The target is a bacterial FHA domain-containing protein.

Target sequence: MKLTKCASGHFYDADKYPECPYCNTGLQTDSSIVRSGAAEENPEETPVEPAVPAAAPAGPVAGWLVVLDGEAKGRDLRLGVGRTFLGLNKDGTPVTLSADAPLSLRQAVLVYDGEAKTYTLLPGSSQELCYLGDTALLEPQELAGEETLRLGTATLKFVPFCGPDFSW

Starting nanobody sequence: EVQLVESGGGLVQPGGSLTLSCAASGSIGYIYSMAWYRQAPGKKRELVAEIFPFNFIYYMDSVKGRFTISRDNAKNSVYLQMNSLRAEDTAVYYCAADITDEDGEDSEHWGQGTLVTVSS

Predicted structure:
């Protein structure tokens, strides 16, 4: 693996890709920067901290990421069906982000596909890398269970709730 | 300014097919992901499908096997091929994209929606 950063800030494996696999678009004429309305679908029950928009999944639990070290040791992040966006609070503790959180905060995305019964960890849109074990997460990786993730200085253990013996 | 424009909605009979299209234009540095959402009257907006880098695709369960999302990165466009349509698929369909502009500013962008009506 040759970890490389392209001009647009993406990390990729230059041994696998001769050019950045994320950069593939022709330039458009610049008009202005406008923040379009986010889909406001309510994590009304989840408090939003002023600095980092957080949200817990609304549907049935699909699993957990459990913090193994640091001040948040023993806390869990609940995983639901579909997308869970992962990042860090300002104090470096792991958090699940709301869907309208800035892309720069999303270090990884964990997707549980309830029909396929698969967990897939994807690199996020952030320039901060997530690690799976000791390896930088550069492309989608299917998780089997018991993997260790790293976000910043925090280490988390992946614990699936669904598997061959149980699903919703 | 980034704009997303949907097209392809309409009236169709159960069992029929439609293709939705969405094109992004404006100050685009790169597009991380593109997605289709839908909202039926009186219901919450729900994610239908999303296409991520490396062509990783997520579908909601009720459309899996019937809908296909695809992306043309050269045109900054996303498509939703909808087959075997059912009355329950009636909704306004919205295109969404997670975009970083040429200045490095990240934001989620939405189209104005296109109506799909499946009527027996």

All structures and outcomes here are computed predictions, and none has been measured.

## Round 1: S27K and F54Y

For the S27K/F54Y variant, the predicted interface is far weaker. Binder F54 (numbered sequentially along the chain), in CDR2, nestles among target Y17, P21, Y22, E139 and P140. Tyrosine adds a hydrogen bond to the backbone of target L138 but leaves Y17 and P21. In CDR1, S27 only grazes the target and K27 finds no lasting partner. Neither substitution is isolated, and the starting design remains the template.

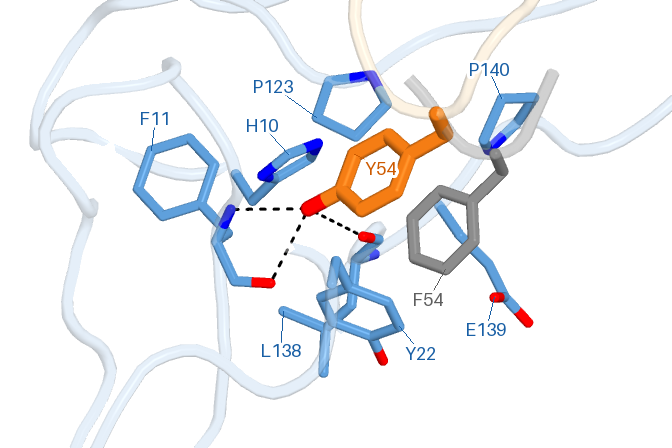
F54Y, with the old side chain gray, the new one orange and target residues, including Y22, L138 and P140, blue. Throughout, dashed lines are the polar contacts of just the one model drawn; some don't hold up in repeat predictions, and the text doesn't count them.

## Round 2: Y30R and F54L

With Y30R and F54L, predicted binding is severely compromised. In CDR1, R30 keeps tyrosine's contact with target H10 and adds a hydrogen bond. Binder L54, however, reaches only target Y22 and E139. Leucine may cover this ring-rich patch less well than phenylalanine, though R30 could also contribute. Both substitutions are dropped.

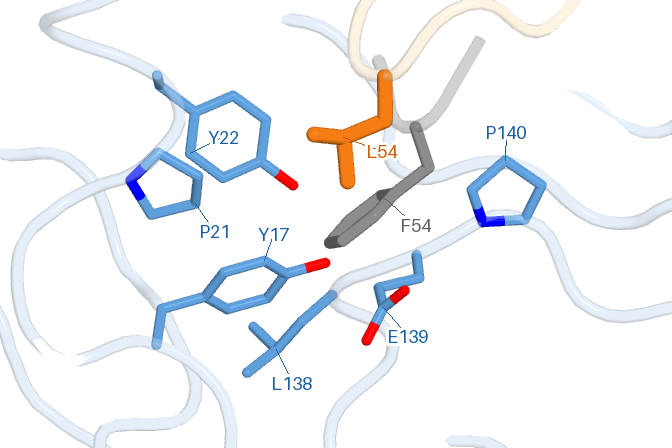
F54L beside target Y17, P21, Y22, E139 and P140.

## Round 3: Y30N and D106Q

Due to Y30N and D106Q, the modelled interaction is reinforced. The smaller binder N30 merely brushes target H10. In CDR3, Q106 stays against target L103, while its hydrogen bond moves from the backbone of target S104 to that of S125. A longer, neutral amide may suit this loop, although the credit cannot be divided. Both enter the template.

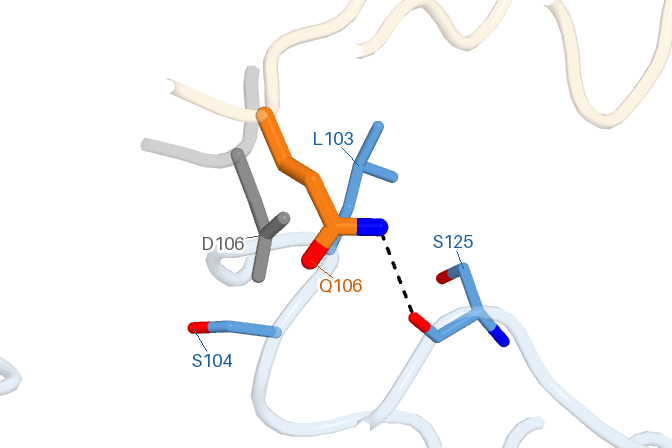
D106Q with target L103, S104 and S125.

## Round 4: F54G and Y58F

The F54G/Y58F variant is expected to bind less tightly than the template. Glycine gives up binder F54's whole patch, apart from a faint touch on target P140. Also in CDR2, F58 meets target G82 and V111 as tyrosine does, so the missing ring is the likelier cause. The pair is discarded.

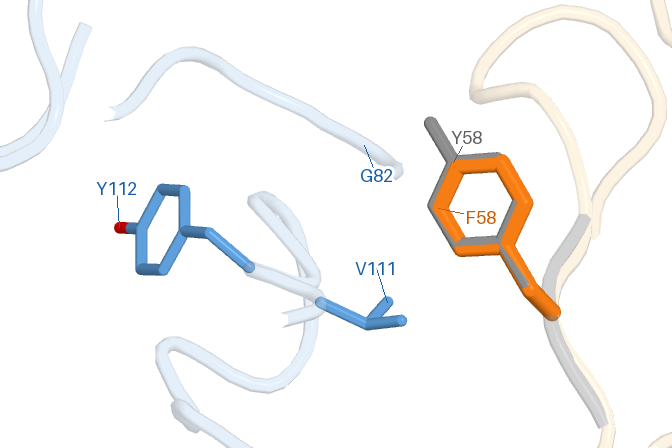
Y58F near target G82, V111 and Y112, with the old binder overlaid on the new pose.

## Round 5: D98L

For the D98L variant, the computed interface is much poorer. Binder D98, in CDR3, touches target L103 and forms a salt bridge with target R106. Leucine preserves the former but cannot pair with arginine, which suggests that the charge matters. D98 stays.

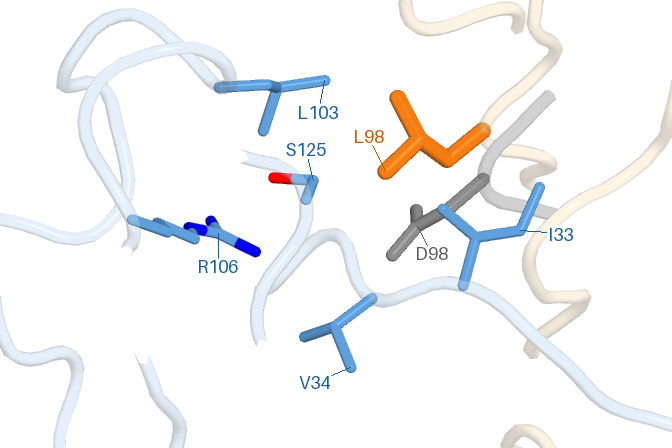
D98L with target L103, R106 and S125.

## Round 6: I31S

Making I31S is predicted to compromise binding badly. Binder I31, in CDR1, has no persistent target contact, yet the serine variant cannot be placed reliably. The contacts do not explain this; the hydrophobic side chain may support the loop's shape. I31 stays.

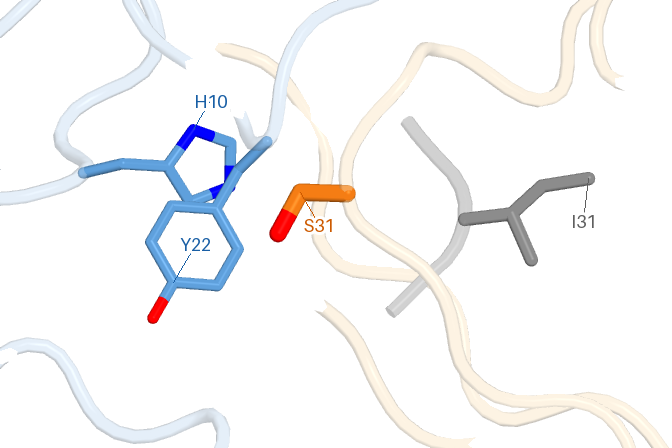
I31S near target H10 and Y22, with the variant overlaid on the earlier pose.

## Round 7: P53L and G104N

Due to P53L and G104N, the predicted interaction is greatly undermined. In CDR2, L53 rests against target Y22 just as proline does, while CDR3 position 104 goes from no stable contact to skimming target S32 and Q127. The contacts offer little explanation, but replacing proline or glycine can alter loop conformation. Neither substitution is kept.

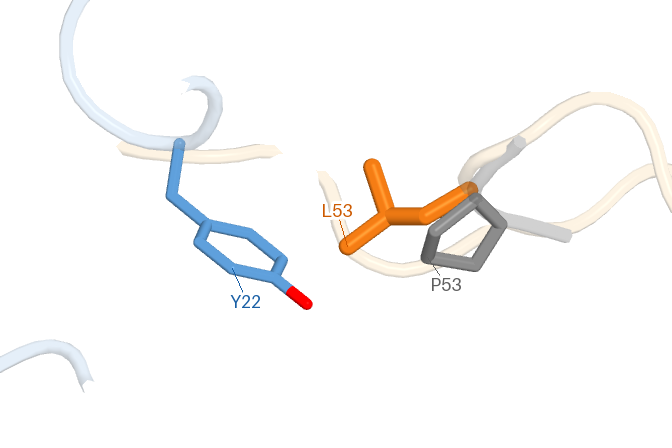
P53L beside target Y22.

## Round 8: Y58F and E108K

The Y58F/E108K variant is expected to bind more tightly than the template. Binder F58 keeps target G82 and V111 and adds R35, S36, G37 and R83. As the binder resettles, its framework Y37 switches hydrogen-bond partner from target R83 to E41. CDR3 position 108 remains peripheral. Shedding the hydroxyl may permit closer packing, but Y58F shows no such gain in round 4, and the charge reversal may contribute. Both join the template.

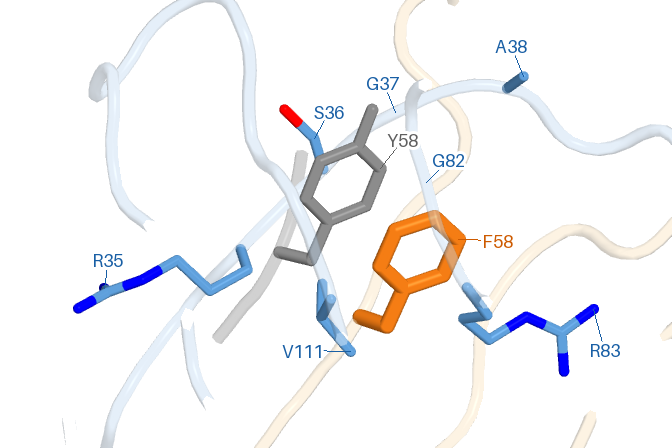
Y58F among target R35, S36, G37, G82, R83 and V111.

## Round 9: Y32W and F56Y

For the Y32W/F56Y variant, modelled binding is far worse. In CDR1, W32 reaches target H10 and Y22 but loses tyrosine's hydrogen bond to the target P123 backbone. Binder Y56 retains phenylalanine's neighbours, including target V111 and L122. Tryptophan's bulk or a hydroxyl in a largely nonpolar patch could be responsible. The template stands.

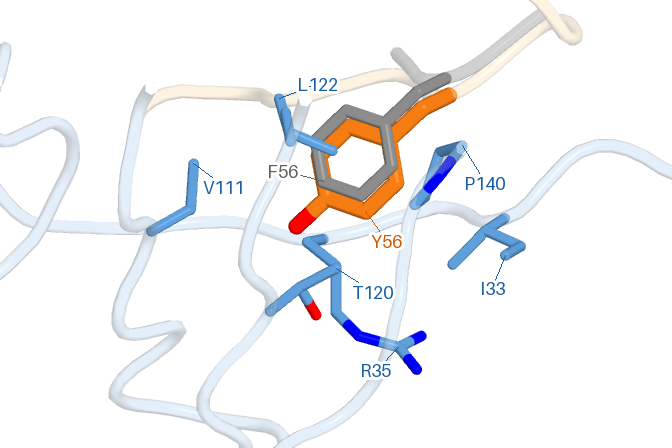
F56Y with target I33, R35, V111, T120, L122 and P140.

## Round 10: F54R and F56W

With F54R and F56W, binding is predicted to suffer heavily. The binder's F54 covers the target patch around Y22, and its F56 the patch around L122. The variant has no dependable placement, so its contacts are unknown. Added charge and bulk may each fit poorly, and both substitutions are dropped.

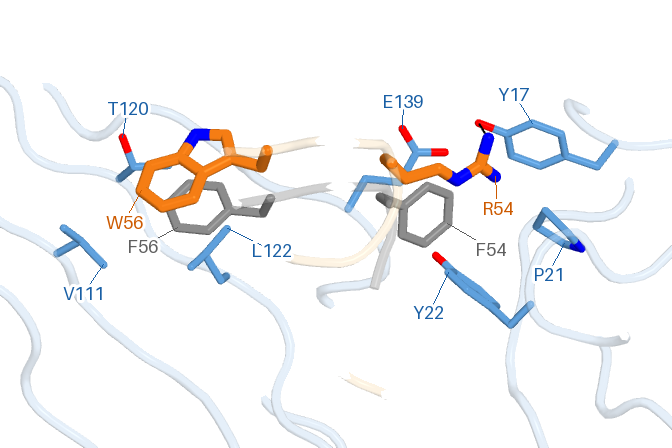
F54R and F56W near target Y17, Y22, V111 and L122.

## Round 11: F56H

Due to F56H, the computed interaction is sharply undermined. Binder H56 holds on to target T120, L122 and P140 but loses I33, R35 and V111, and binder N30 parts from target H10. A smaller, more polar ring probably suits this hydrophobic strand surface poorly. F56 stays.

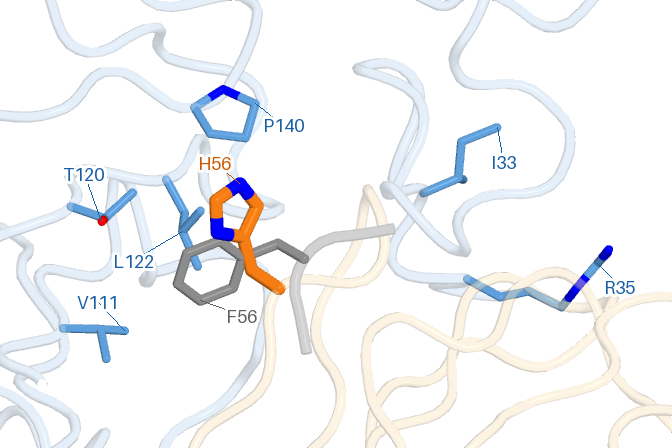
F56H beside target I33, R35, V111 and L122.

## Round 12: E50Y and F56Y

The E50Y/F56Y variant is expected to bind far less tightly than the template. Binder E50, in CDR2, forms a salt bridge with target R83 that tyrosine cannot reproduce. That loss is a plausible cause, but no trustworthy arrangement emerges, and F56Y also figures in the setback of round 9. Neither is kept.

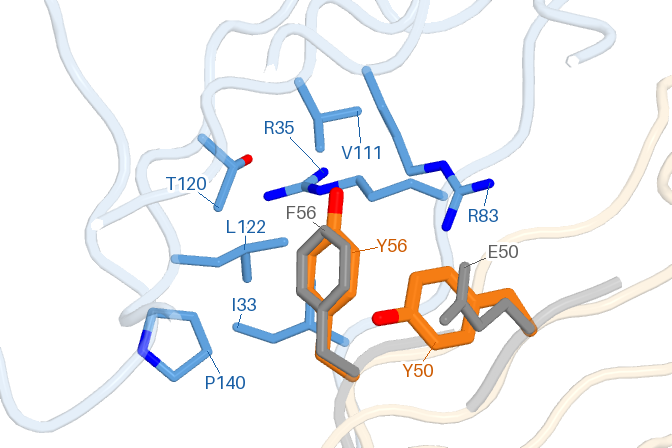
E50Y and F56Y with target R83, V111, T120 and L122.

## Round 13: E102L

For the E102L variant, predicted binding is about the same. Neither glutamate nor leucine at this CDR3 position engages the target consistently, which probably explains the tolerance even though the binder moves. The template keeps E102.

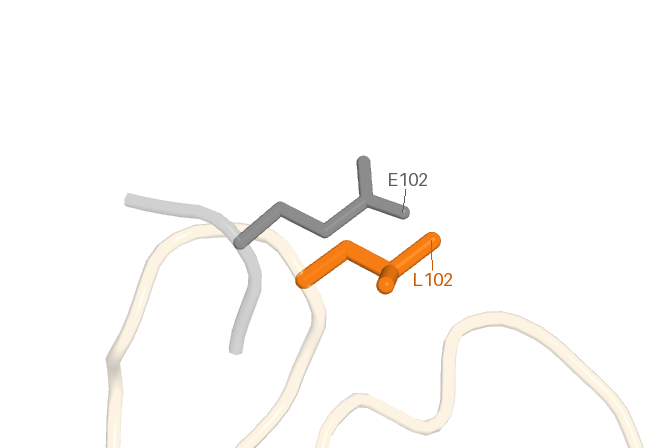
E102L, with no target residue near enough to draw.

## Round 14: P53L and I57Y

Making P53L and I57Y is predicted to compromise binding severely. Binder I57, in CDR2, touches target V34 and makes backbone hydrogen bonds with target I33 and R35. Y57 keeps none of these, and binder L53 slips away from target Y22. P53L also appears in round 7, making it a suspect, though it is never tested alone. Both are discarded.

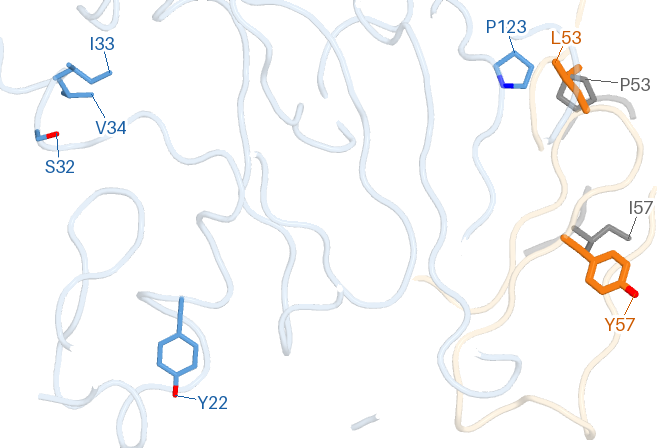
P53L and I57Y near target Y22, I33, V34 and P123.

## Round 15: Y32S and F52A

Due to Y32S and F52A, the modelled interaction is badly undermined. Binder Y32 lies along target P123 to S125, and F52, in CDR2, covers target L122. The variant's position on the target is uncertain. Stripping both rings probably removes too much packing surface, and the template is unchanged.

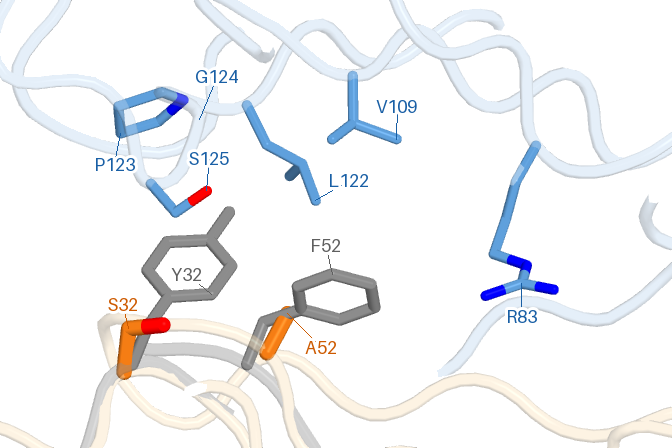
Y32S and F52A overlaid on the earlier pose, near target R83, V109 and L122 to S125.

## Round 16: F58I

The F58I variant is expected to bind about as well as the template. Binder I58 retains target R83 and V111 while giving up R35 to G37 and G82. A hydrophobic side chain against the retained residues appears sufficient. F58 stays.

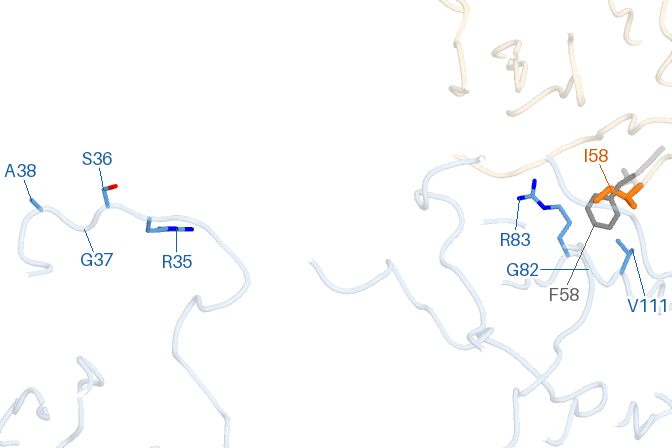
F58I with target R35, G37, G82, R83 and V111.

## Round 17: Y32H

For the Y32H variant, computed binding is little different. Binder H32 touches only target S125, losing G124 and the hydrogen bond to the P123 backbone. That bond therefore seems dispensable, and its loss alone is unlikely to explain rounds 9 and 15. The template keeps Y32.

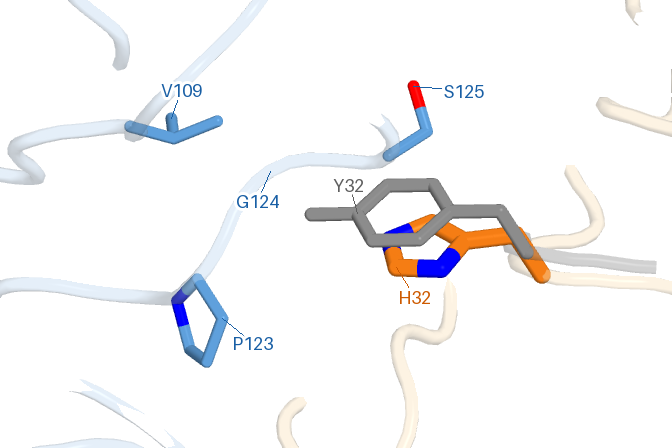
Y32H beside target V109, P123, G124 and S125.

## Round 18: I57P

With I57P, predicted binding is improved. Proline lacks a backbone NH, and binder position 57 loses its hold on target I33 to R35. As the binder repositions, its F52 gains target R83 and V109, and its framework K64 meets target E115. Proline may favor a CDR2 shape that fits the target's strands better. The substitution is adopted.

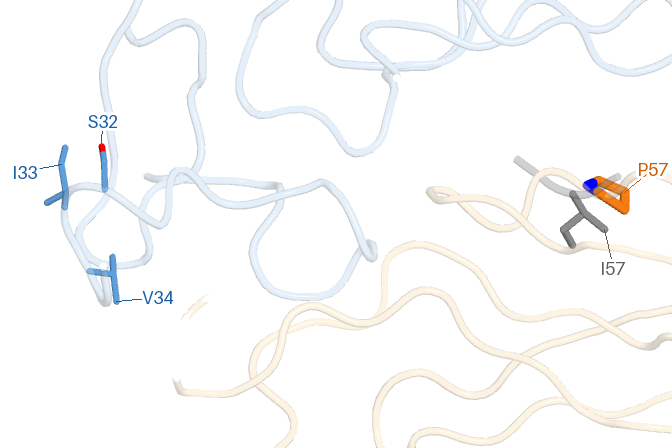
I57P near target S32, I33 and V34.

## What the predictions favor

The best design carries Y30N, I57P, Y58F, D106Q and E108K, and is predicted to bind far better than the start, with a confidently modelled interface.

Final sequence: EVQLVESGGGLVQPGGSLTLSCAASGSIGNIYSMAWYRQAPGKKRELVAEIFPFNFPFYMDSVKGRFTISRDNAKNSVYLQMNSLRAEDTAVYYCAADITDEDGEQSKHWGQGTLVTVSS

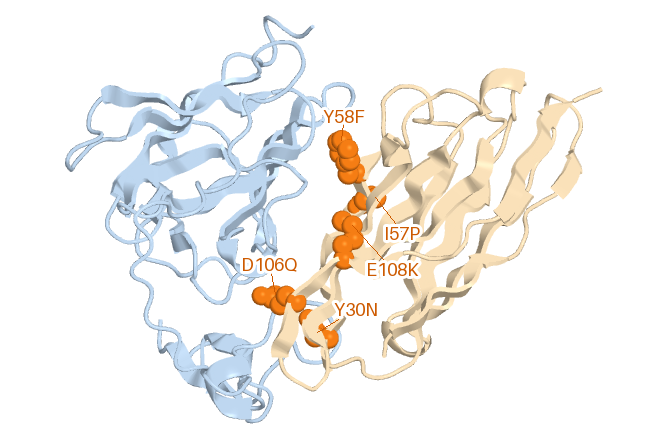
The final complex, with the target pale blue, the binder pale orange and side chains that differ from the start as orange spheres.

The predictions favor a hydrophobic, largely aromatic CDR2. Binder F52 and F56 cover the target's strands around V109, V111 and L122, while binder F54 sits by target Y22 and P140. Binder position 58 accepts phenylalanine or isoleucine, and proline is favored at 57. Complementary charges surround this core: binder E50 with target R83, binder D98 with target R106, and binder K64 with target D113. Near target S125, the binder carries Q106 and either tyrosine or histidine at 32.

The clearest binder changes to avoid are D98L, F56H and I31S, each predicted to be very costly on its own. Replacing binder E50, F52, P53 or F54, or enlarging F56, also looks unfavorable, although that evidence comes only from paired substitutions.